# A nanobody against the Ribonuclease 3 DRBM domain

The target is the double-stranded RNA-binding (DRBM) domain of Ribonuclease 3 from Chlamydia trachomatis serovar A.

Target sequence: NPKNRLQQFTQQTLKVLPSYKALPWKSEDGSPGYHVQVFVNGDLWGEGFAGSKKEAEKLAAKQALSTHDN

Starting nanobody (VHH) sequence: QVQLVESGGGLVQAGGSLRLSCAASGRTFSIKGMGWFRQAQGKEREFVATIKLSDGKTYYTNSVKGRFTISRDDATNTVYLQMNSLKPEDTAIYYCAAMQSPYFYYPESEEYYNYWGQGTQVTVSS

Predicted starting complex, target first:
Amino acid sequence: NPKNRLQQFTQQTLKVLPSYKALPWKSEDGSPGYHVQVFVNGDLWGEGFAGSKKEAEKLAAKQALSTHDN
Amino acid sequence: QVQLVESGGGLVQAGGSLRLSCAASGRTFSIKGMGWFRQAQGKEREFVATIKLSDGKTYYTNSVKGRFTISRDDATNTVYLQMNSLKPEDTAIYYCAAMQSPYFYYPESEEYYNYWGQGTQVTVSS
């Protein structure tokens, strides 16, 4: 679960928890969905776009784990 | 982590011009867009203009198109709002704002902006 893995990583390395922000989003065909951003110490670490909030959060956490240069 | 400082506000007669400046400092490498919002007394804060820092693309609310120009100085991490043909309806507190996301789907949505200045008053008299 990428959300759990991100939390473990940030707690171990930075002693902080990730913070998630969900924003409404429409895909190119107009279908409603979610744009989720994950922040660590106020820095944007990852973003995800999906039809559900939970899926967008997973995608944001996955991106944050693959990109850890903040 | 990022500080935004506005300047250039003031009192000006209708038809006049004013140039606002916003200087960014701190972790400025994390900023992908910078722009301006305004709030008139008793109203919701509204989008004015934004510039995407990677390519200079600009976005404006309709009521200011043709009158206001947003620009940037990459050497000093400063953006400017040149306001021409000012109207009393332009009277507001103008806030500089910055976003970290490279995705510019909704540059007019203030929820995308992570850093905000304290605002500068612009008053346009008749």
């Amino acid at each position: 679960n990428p959300k759990n893995r991100l939390q473990q990583f940030t707690q171990q390395t930075l002693k902080v928890l990730p913070s998630y922000k969900a924003l409404p989003w429409k895909s190119e065909d107009g279908s409603p969905g979610y744009h989720v951003q994950v922040f660590v110490n106020g820095d944007l670490w990852g973003e995800g776009f999906a039809g559900s909030k939970k899926e967008a959060e997973k995608l944001a956490a996955k991106q944050a784990l693959s990109t850890h240069d903040n | 982590q990022v500080q935004l400082v506005e300047s250039g506000g003031g009192l000006v007669q209708a038809g006049g011009s004013l140039r606002l400046s916003c200087a960014a400092s701190g972790r400025t490498f994390s900023i992908k867009g910078m722009g301006w919002f305004r709030q008139a007394q008793g109203k919701e804060r509204e989008f004015v203009a934004t510039i995407k820092l990677s390519d200079g693309k600009t976005y404006y609310t309709n009521s200011v198109k043709g009158r206001f120009t947003i620009s940037r100085d990459d050497a000093t991490n400063t953006v400017y709002l040149q306001m021409n043909s000012l109207k009393p309806e332009d009277t507001a507190i103008y806030y500089c704002a910055a976003m970290q996301s490279p995705y510019f789907y909704y540059p007019e949505s203030e929820e995308y902006y992570n850093y905000w200045g304290q605002g500068t008053q612009v008053t346009v008299s008749s």

Numbering runs sequentially along each chain, without an antibody scheme. All structures and binding outcomes here are computed, and none comes from an experiment.

The site lies mostly on the target's strands, from Lys21 to Phe49, and includes the loop residues Asn41 and Gly42. The binder's CDR3 supplies most of the contacts. Outside it, framework Gln1 hydrogen-bonds to the backbone of target Asn41, and CDR1 Arg27 forms a salt bridge with target Asp43. Each round mutates one binder residue in the parent, the best design so far.

## CDR3 across the target's strands

Round 1 makes Asn114→Asp, and the design is predicted to bind more tightly. Both side chains pack against target Phe39, so the contacts show no clear difference. Aspartate keeps the shape of asparagine while adding a negative charge, which may be attracted to the nearby target Lys21. This variant becomes the parent.

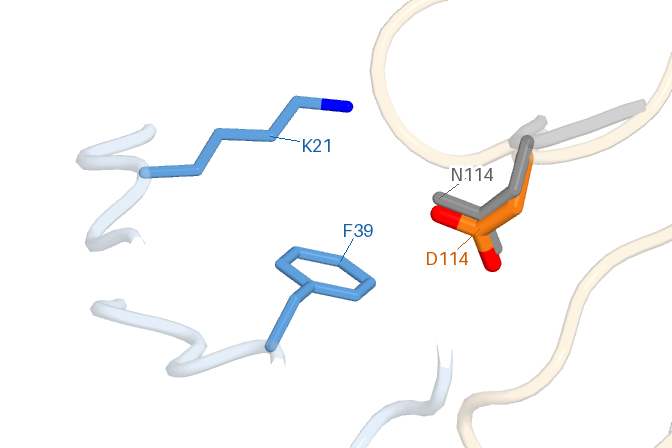
Asn114→Asp beside target Lys21 and Phe39, with the old side chain in gray, the new one in orange and target residues in blue. Each close-up shows one of several predicted models, with close polar atoms joined by dashes; the discussion ignores those that don't recur across predictions.

In round 2, Tyr103→Val leaves predicted binding about the same. Tyrosine rests against target Glu47 and Phe49, while the smaller valine reaches only Phe49. The ring's contact with Glu47 therefore seems to add little. The parent keeps Tyr103.

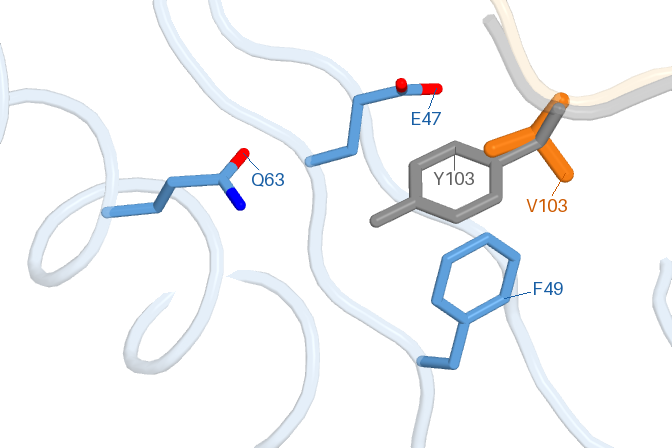
Tyr103→Val with target Glu47, Phe49 and Gln63.

With Tyr112→Arg in round 3, the binder is predicted to bind more tightly. Tyrosine packs against target Leu23 and His35 and hydrogen-bonds to His35. Arginine gives up the His35 packing, keeps the other two interactions and adds a hydrogen bond to the backbone of target Pro24. Its long stem can lie along the leucine while its tip offers several donors, a plausible reason for the gain. Arg112 joins Asp114 in the parent.

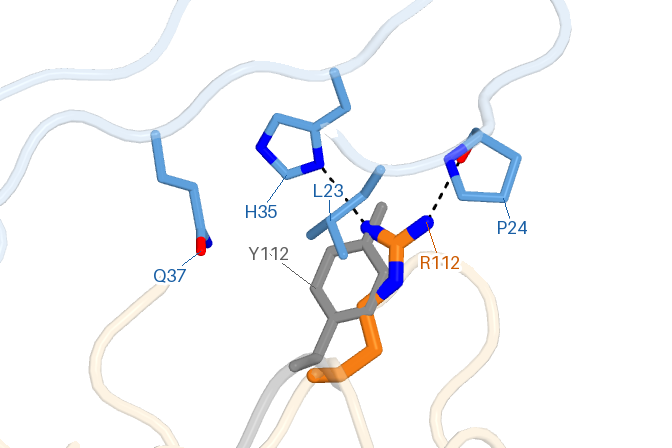
Tyr112→Arg with target Leu23, Pro24, His35 and Gln37.

## The CDR3 stretch facing Glu47 and Trp25

Round 4 introduces Pro102→Lys, which is predicted to bind far more weakly. Proline only grazes target Glu47, and the lysine variant cannot be placed on the target with confidence. Although a positive charge might seem a good match for that glutamate, the proline may matter more as a restraint on the loop's backbone. Pro102 stays.

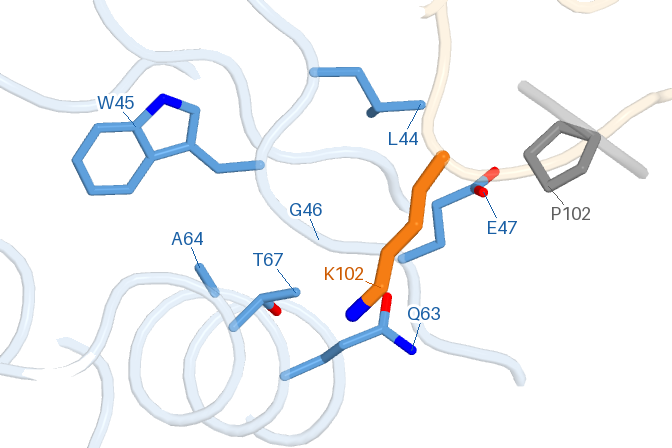
Pro102→Lys laid onto the parent's pose, near target Leu44, Trp45, Glu47 and Gln63.

Ser101→Gln, in round 5, is also predicted to bind much more weakly. Serine hydrogen-bonds to target Glu47, whereas the variant has no reliable binding pose. Glutamine can donate hydrogen bonds too, but it may be too long for a spacing that suits a short hydroxyl. The serine is retained.

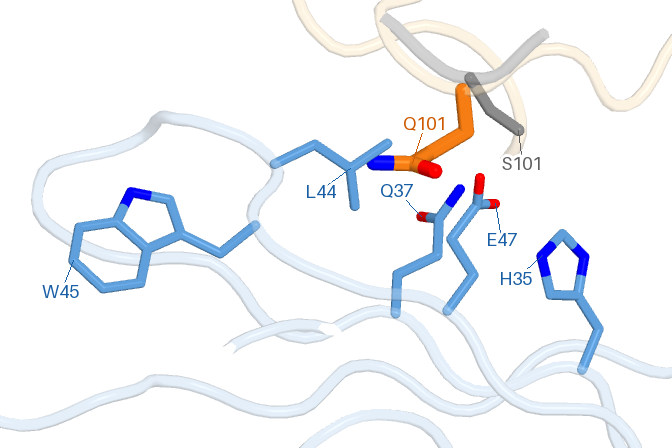
Ser101→Gln overlaid on the parent's pose, with target His35, Gln37, Leu44 and Glu47.

Round 6 tests Tyr106→Pro, and the predicted binding is far weaker. Tyrosine brushes target Pro24, Trp25 and Lys26, while proline makes no lasting contact. Those light contacts hardly explain so large a loss. Proline also removes a backbone NH and restricts the chain, which could disturb neighboring Tyr105 where it lies against target Trp25 and Phe49. The mutation is dropped.

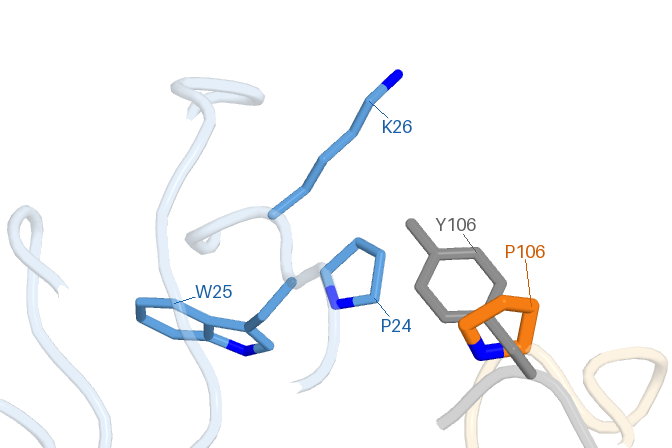
Tyr106→Pro beside target Pro24, Trp25 and Lys26.

For Pro102→Arg in round 7, the prediction is much weaker binding. Proline's faint contact with target Glu47 again gives way to an uncertain pose. Lysine and arginine are both long, flexible and positive, so these variants cannot separate the cost of losing proline from that of adding bulk or charge. The parent is unchanged.

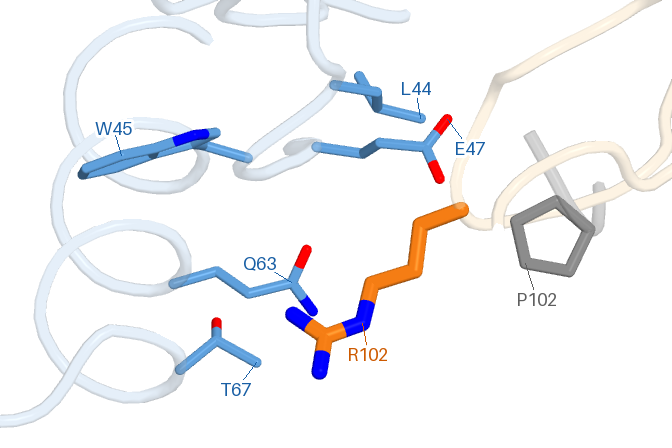
Pro102→Arg placed on the parent's pose, near target Trp45, Glu47, Gln63 and Thr67.

Round 8 makes Tyr103→Asn, with essentially no change in predicted binding. Asparagine replaces tyrosine's packing against target Glu47 with a hydrogen bond and still touches target Phe49. Aromatic, branched and polar side chains all fare alike here, suggesting that modest contact with Phe49 is enough. Tyr103 remains in place.

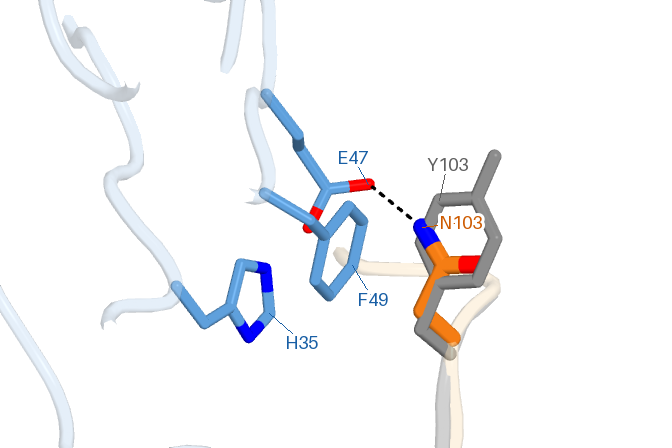
Tyr103→Asn with target His35, Glu47 and Phe49.

## The two flanks of CDR3

The round 9 variant, Arg112→Asn, is predicted to bind far more weakly. Arginine spans target Leu23, Pro24 and His35, but with asparagine no trustworthy pose emerges. The short amide probably lacks the reach to cover the leucine and meet both hydrogen-bond partners. Arg112 is kept.

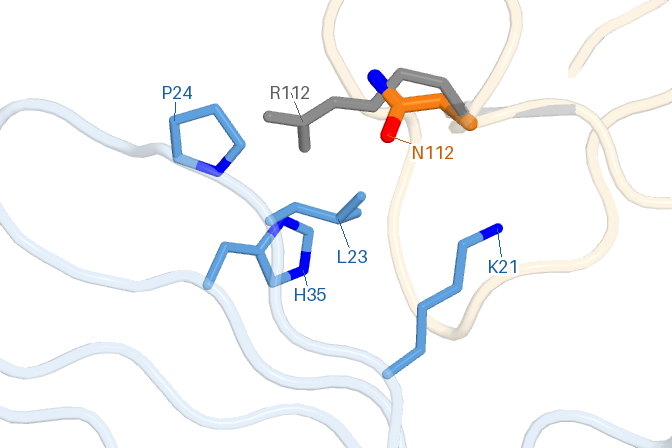
Arg112→Asn laid onto the parent's pose, with target Lys21, Leu23, Pro24 and His35.

In round 10, Ser101→Arg is predicted to bind much more weakly. Serine's hydrogen bond to target Glu47 could in principle become a salt bridge, yet the variant's placement is uncertain. Together with the glutamine result, this points to limited room for a long side chain, whether neutral or charged. Ser101 stays.

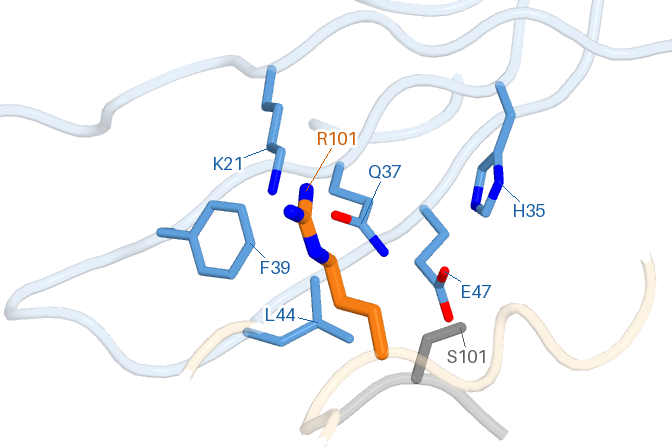
Ser101→Arg overlaid on the parent's pose, among target His35, Gln37, Phe39, Leu44 and Glu47.

Tyr115→Asn follows in round 11 and gives far weaker predicted binding. Tyrosine only skims target Gly42, but without it the complex is no longer modelled confidently. So slight a contact does not account for the result, and the ring may instead support the base of CDR3. The parent retains it.

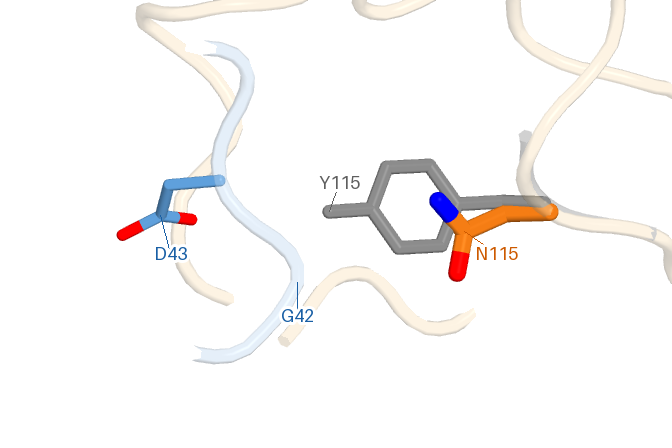
Tyr115→Asn placed on the parent's pose, near target Gly42 and Asp43.

Round 12 brings Met99→Lys, which is predicted to bind more tightly. Neither residue makes a persistent contact with the target, so the contacts offer no explanation. Exchanging a hydrophobic side chain for a charged one could affect the loop's conformation or its electrostatics. The parent now carries Lys99, Arg112 and Asp114.

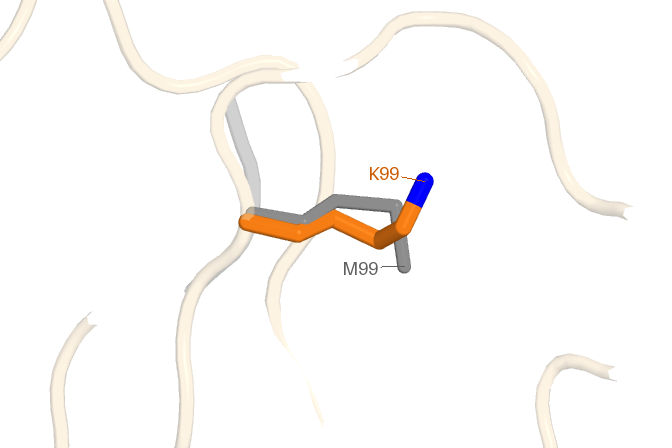
Met99→Lys, with no target residue close enough to be drawn.

## The CDR3 stretch facing Lys21 and Leu23

In round 13, Asp114→Ala is predicted to bind far more weakly. In the current parent, aspartate forms a salt bridge with target Lys21 as well as packing against target Phe39. Alanine holds neither contact. Size and charge are lost together, but the gain from asparagine to aspartate in round 1 suggests that the charge itself contributes. Asp114 is retained.

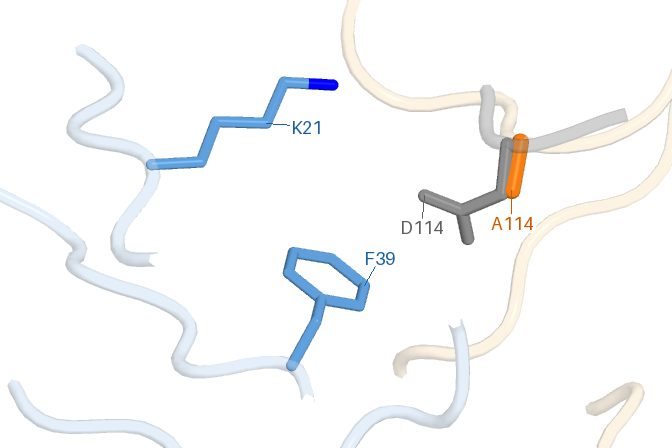
Asp114→Ala with target Lys21 and Phe39.

Round 14 restores the original residue with Arg112→Tyr, and predicted binding becomes much weaker. Tyrosine keeps the Leu23 packing and His35 hydrogen bond on the target and regains its packing against His35, but the bond to the Pro24 backbone disappears. This agrees with round 3 in a different background: the extra packing apparently cannot replace arginine's backbone bond, its charge, or both. The parent keeps arginine.

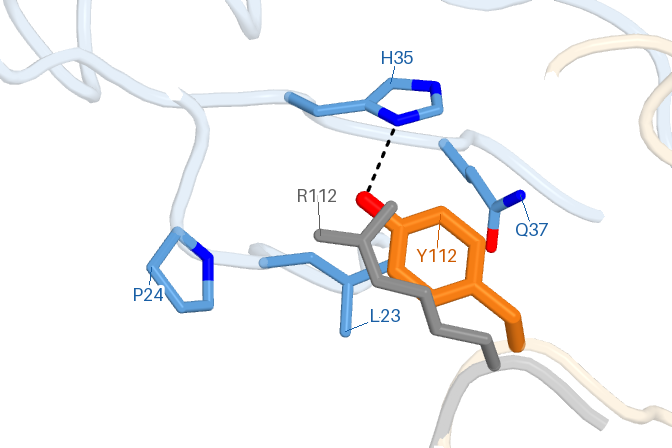
Arg112→Tyr with target Leu23, Pro24, His35 and Gln37.

With Tyr113→Val in round 15, the design is predicted to bind far more weakly. Both residues make only marginal contact with target Lys21, and the changes appear elsewhere. Binder Tyr105 gains a hydrogen bond to target His35 but stops packing against target Phe49, and binder Asp114 loses its contact with target Phe39. Tyr113 thus seems to help position other CDR3 residues, and it stays.

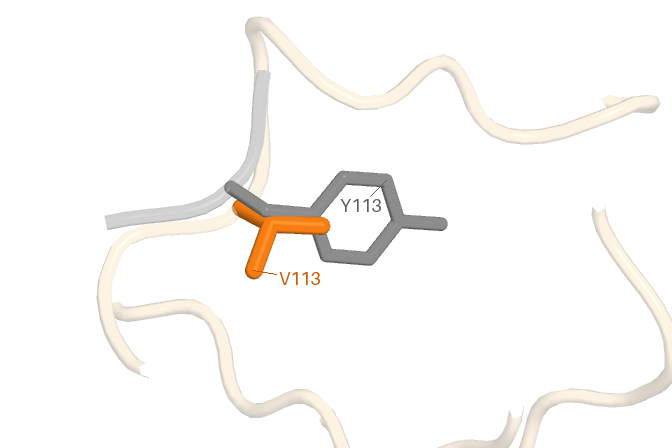
Tyr113→Val, shown without target residues because none is close enough to be drawn.

Round 16 reverses a charge with Glu111→Arg, for which much weaker binding is predicted. Glu111 makes a backbone hydrogen bond with target Lys21 and packs against target Leu23, while the arginine variant has no dependable pose. A backbone bond need not depend on the side chain, so the cause may be an altered loop shape or repulsion from target Lys21 and binder Arg112. The mutation is not kept.

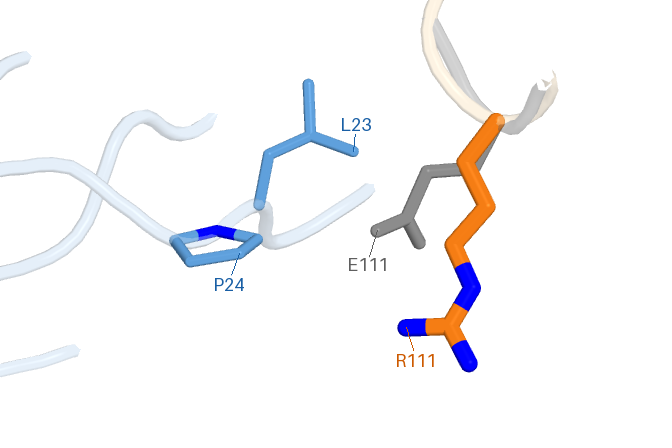
Glu111→Arg laid onto the parent's pose, beside target Leu23 and Pro24.

## The whole interface

The best design is the round 12 variant, Met99→Lys/Tyr112→Arg/Asn114→Asp. It is predicted to bind far more tightly than the starting nanobody, and its interface is modelled with confidence.

Final sequence: QVQLVESGGGLVQAGGSLRLSCAASGRTFSIKGMGWFRQAQGKEREFVATIKLSDGKTYYTNSVKGRFTISRDDATNTVYLQMNSLKPEDTAIYYCAAKQSPYFYYPESEERYDYWGQGTQVTVSS

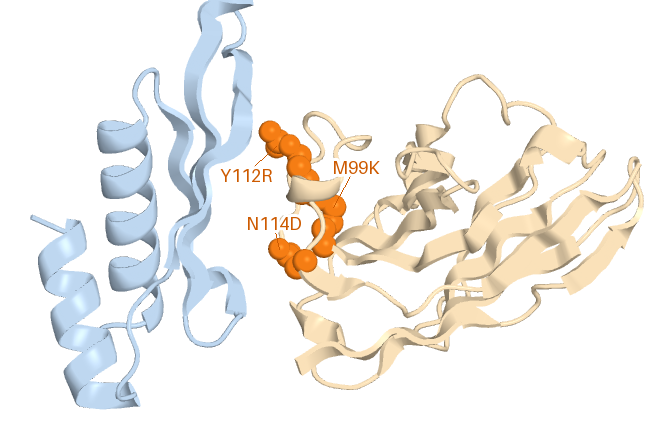
The final complex, with the target in pale blue, the binder in pale orange and the side chains that differ from the start as orange spheres.

The predictions favor a CDR3 that lays nonpolar surface over the target's strands and adds polar groups of the right length. At binder position 112, arginine does best of the residues tried, covering target Leu23 and bonding to Pro24 and His35. At 114, aspartate pairs with target Lys21 beside Phe39. At 101, a short serine suits target Glu47, and Glu111 is preferred to arginine next to target Leu23.

Binder Tyr105 covers target Trp25 and Phe49, while binder Gln100 packs against target Asp43 and Leu44 and bonds to the backbone of Gly42 and Leu44. These two positions, like binder Gln1 and Arg27, keep their contacts in the final model but are untested. Position 103 accepts tyrosine, valine or asparagine against target Phe49, and position 99 favors lysine over methionine without any steady contact.

The predictions disfavor long side chains at 101 and 102, proline at 106, shortened side chains at 112 and 114, and a positive charge at 111. They also favor keeping Pro102, Tyr106, Tyr113 and Tyr115, which touch the target only modestly but may hold CDR3 in the shape this surface requires.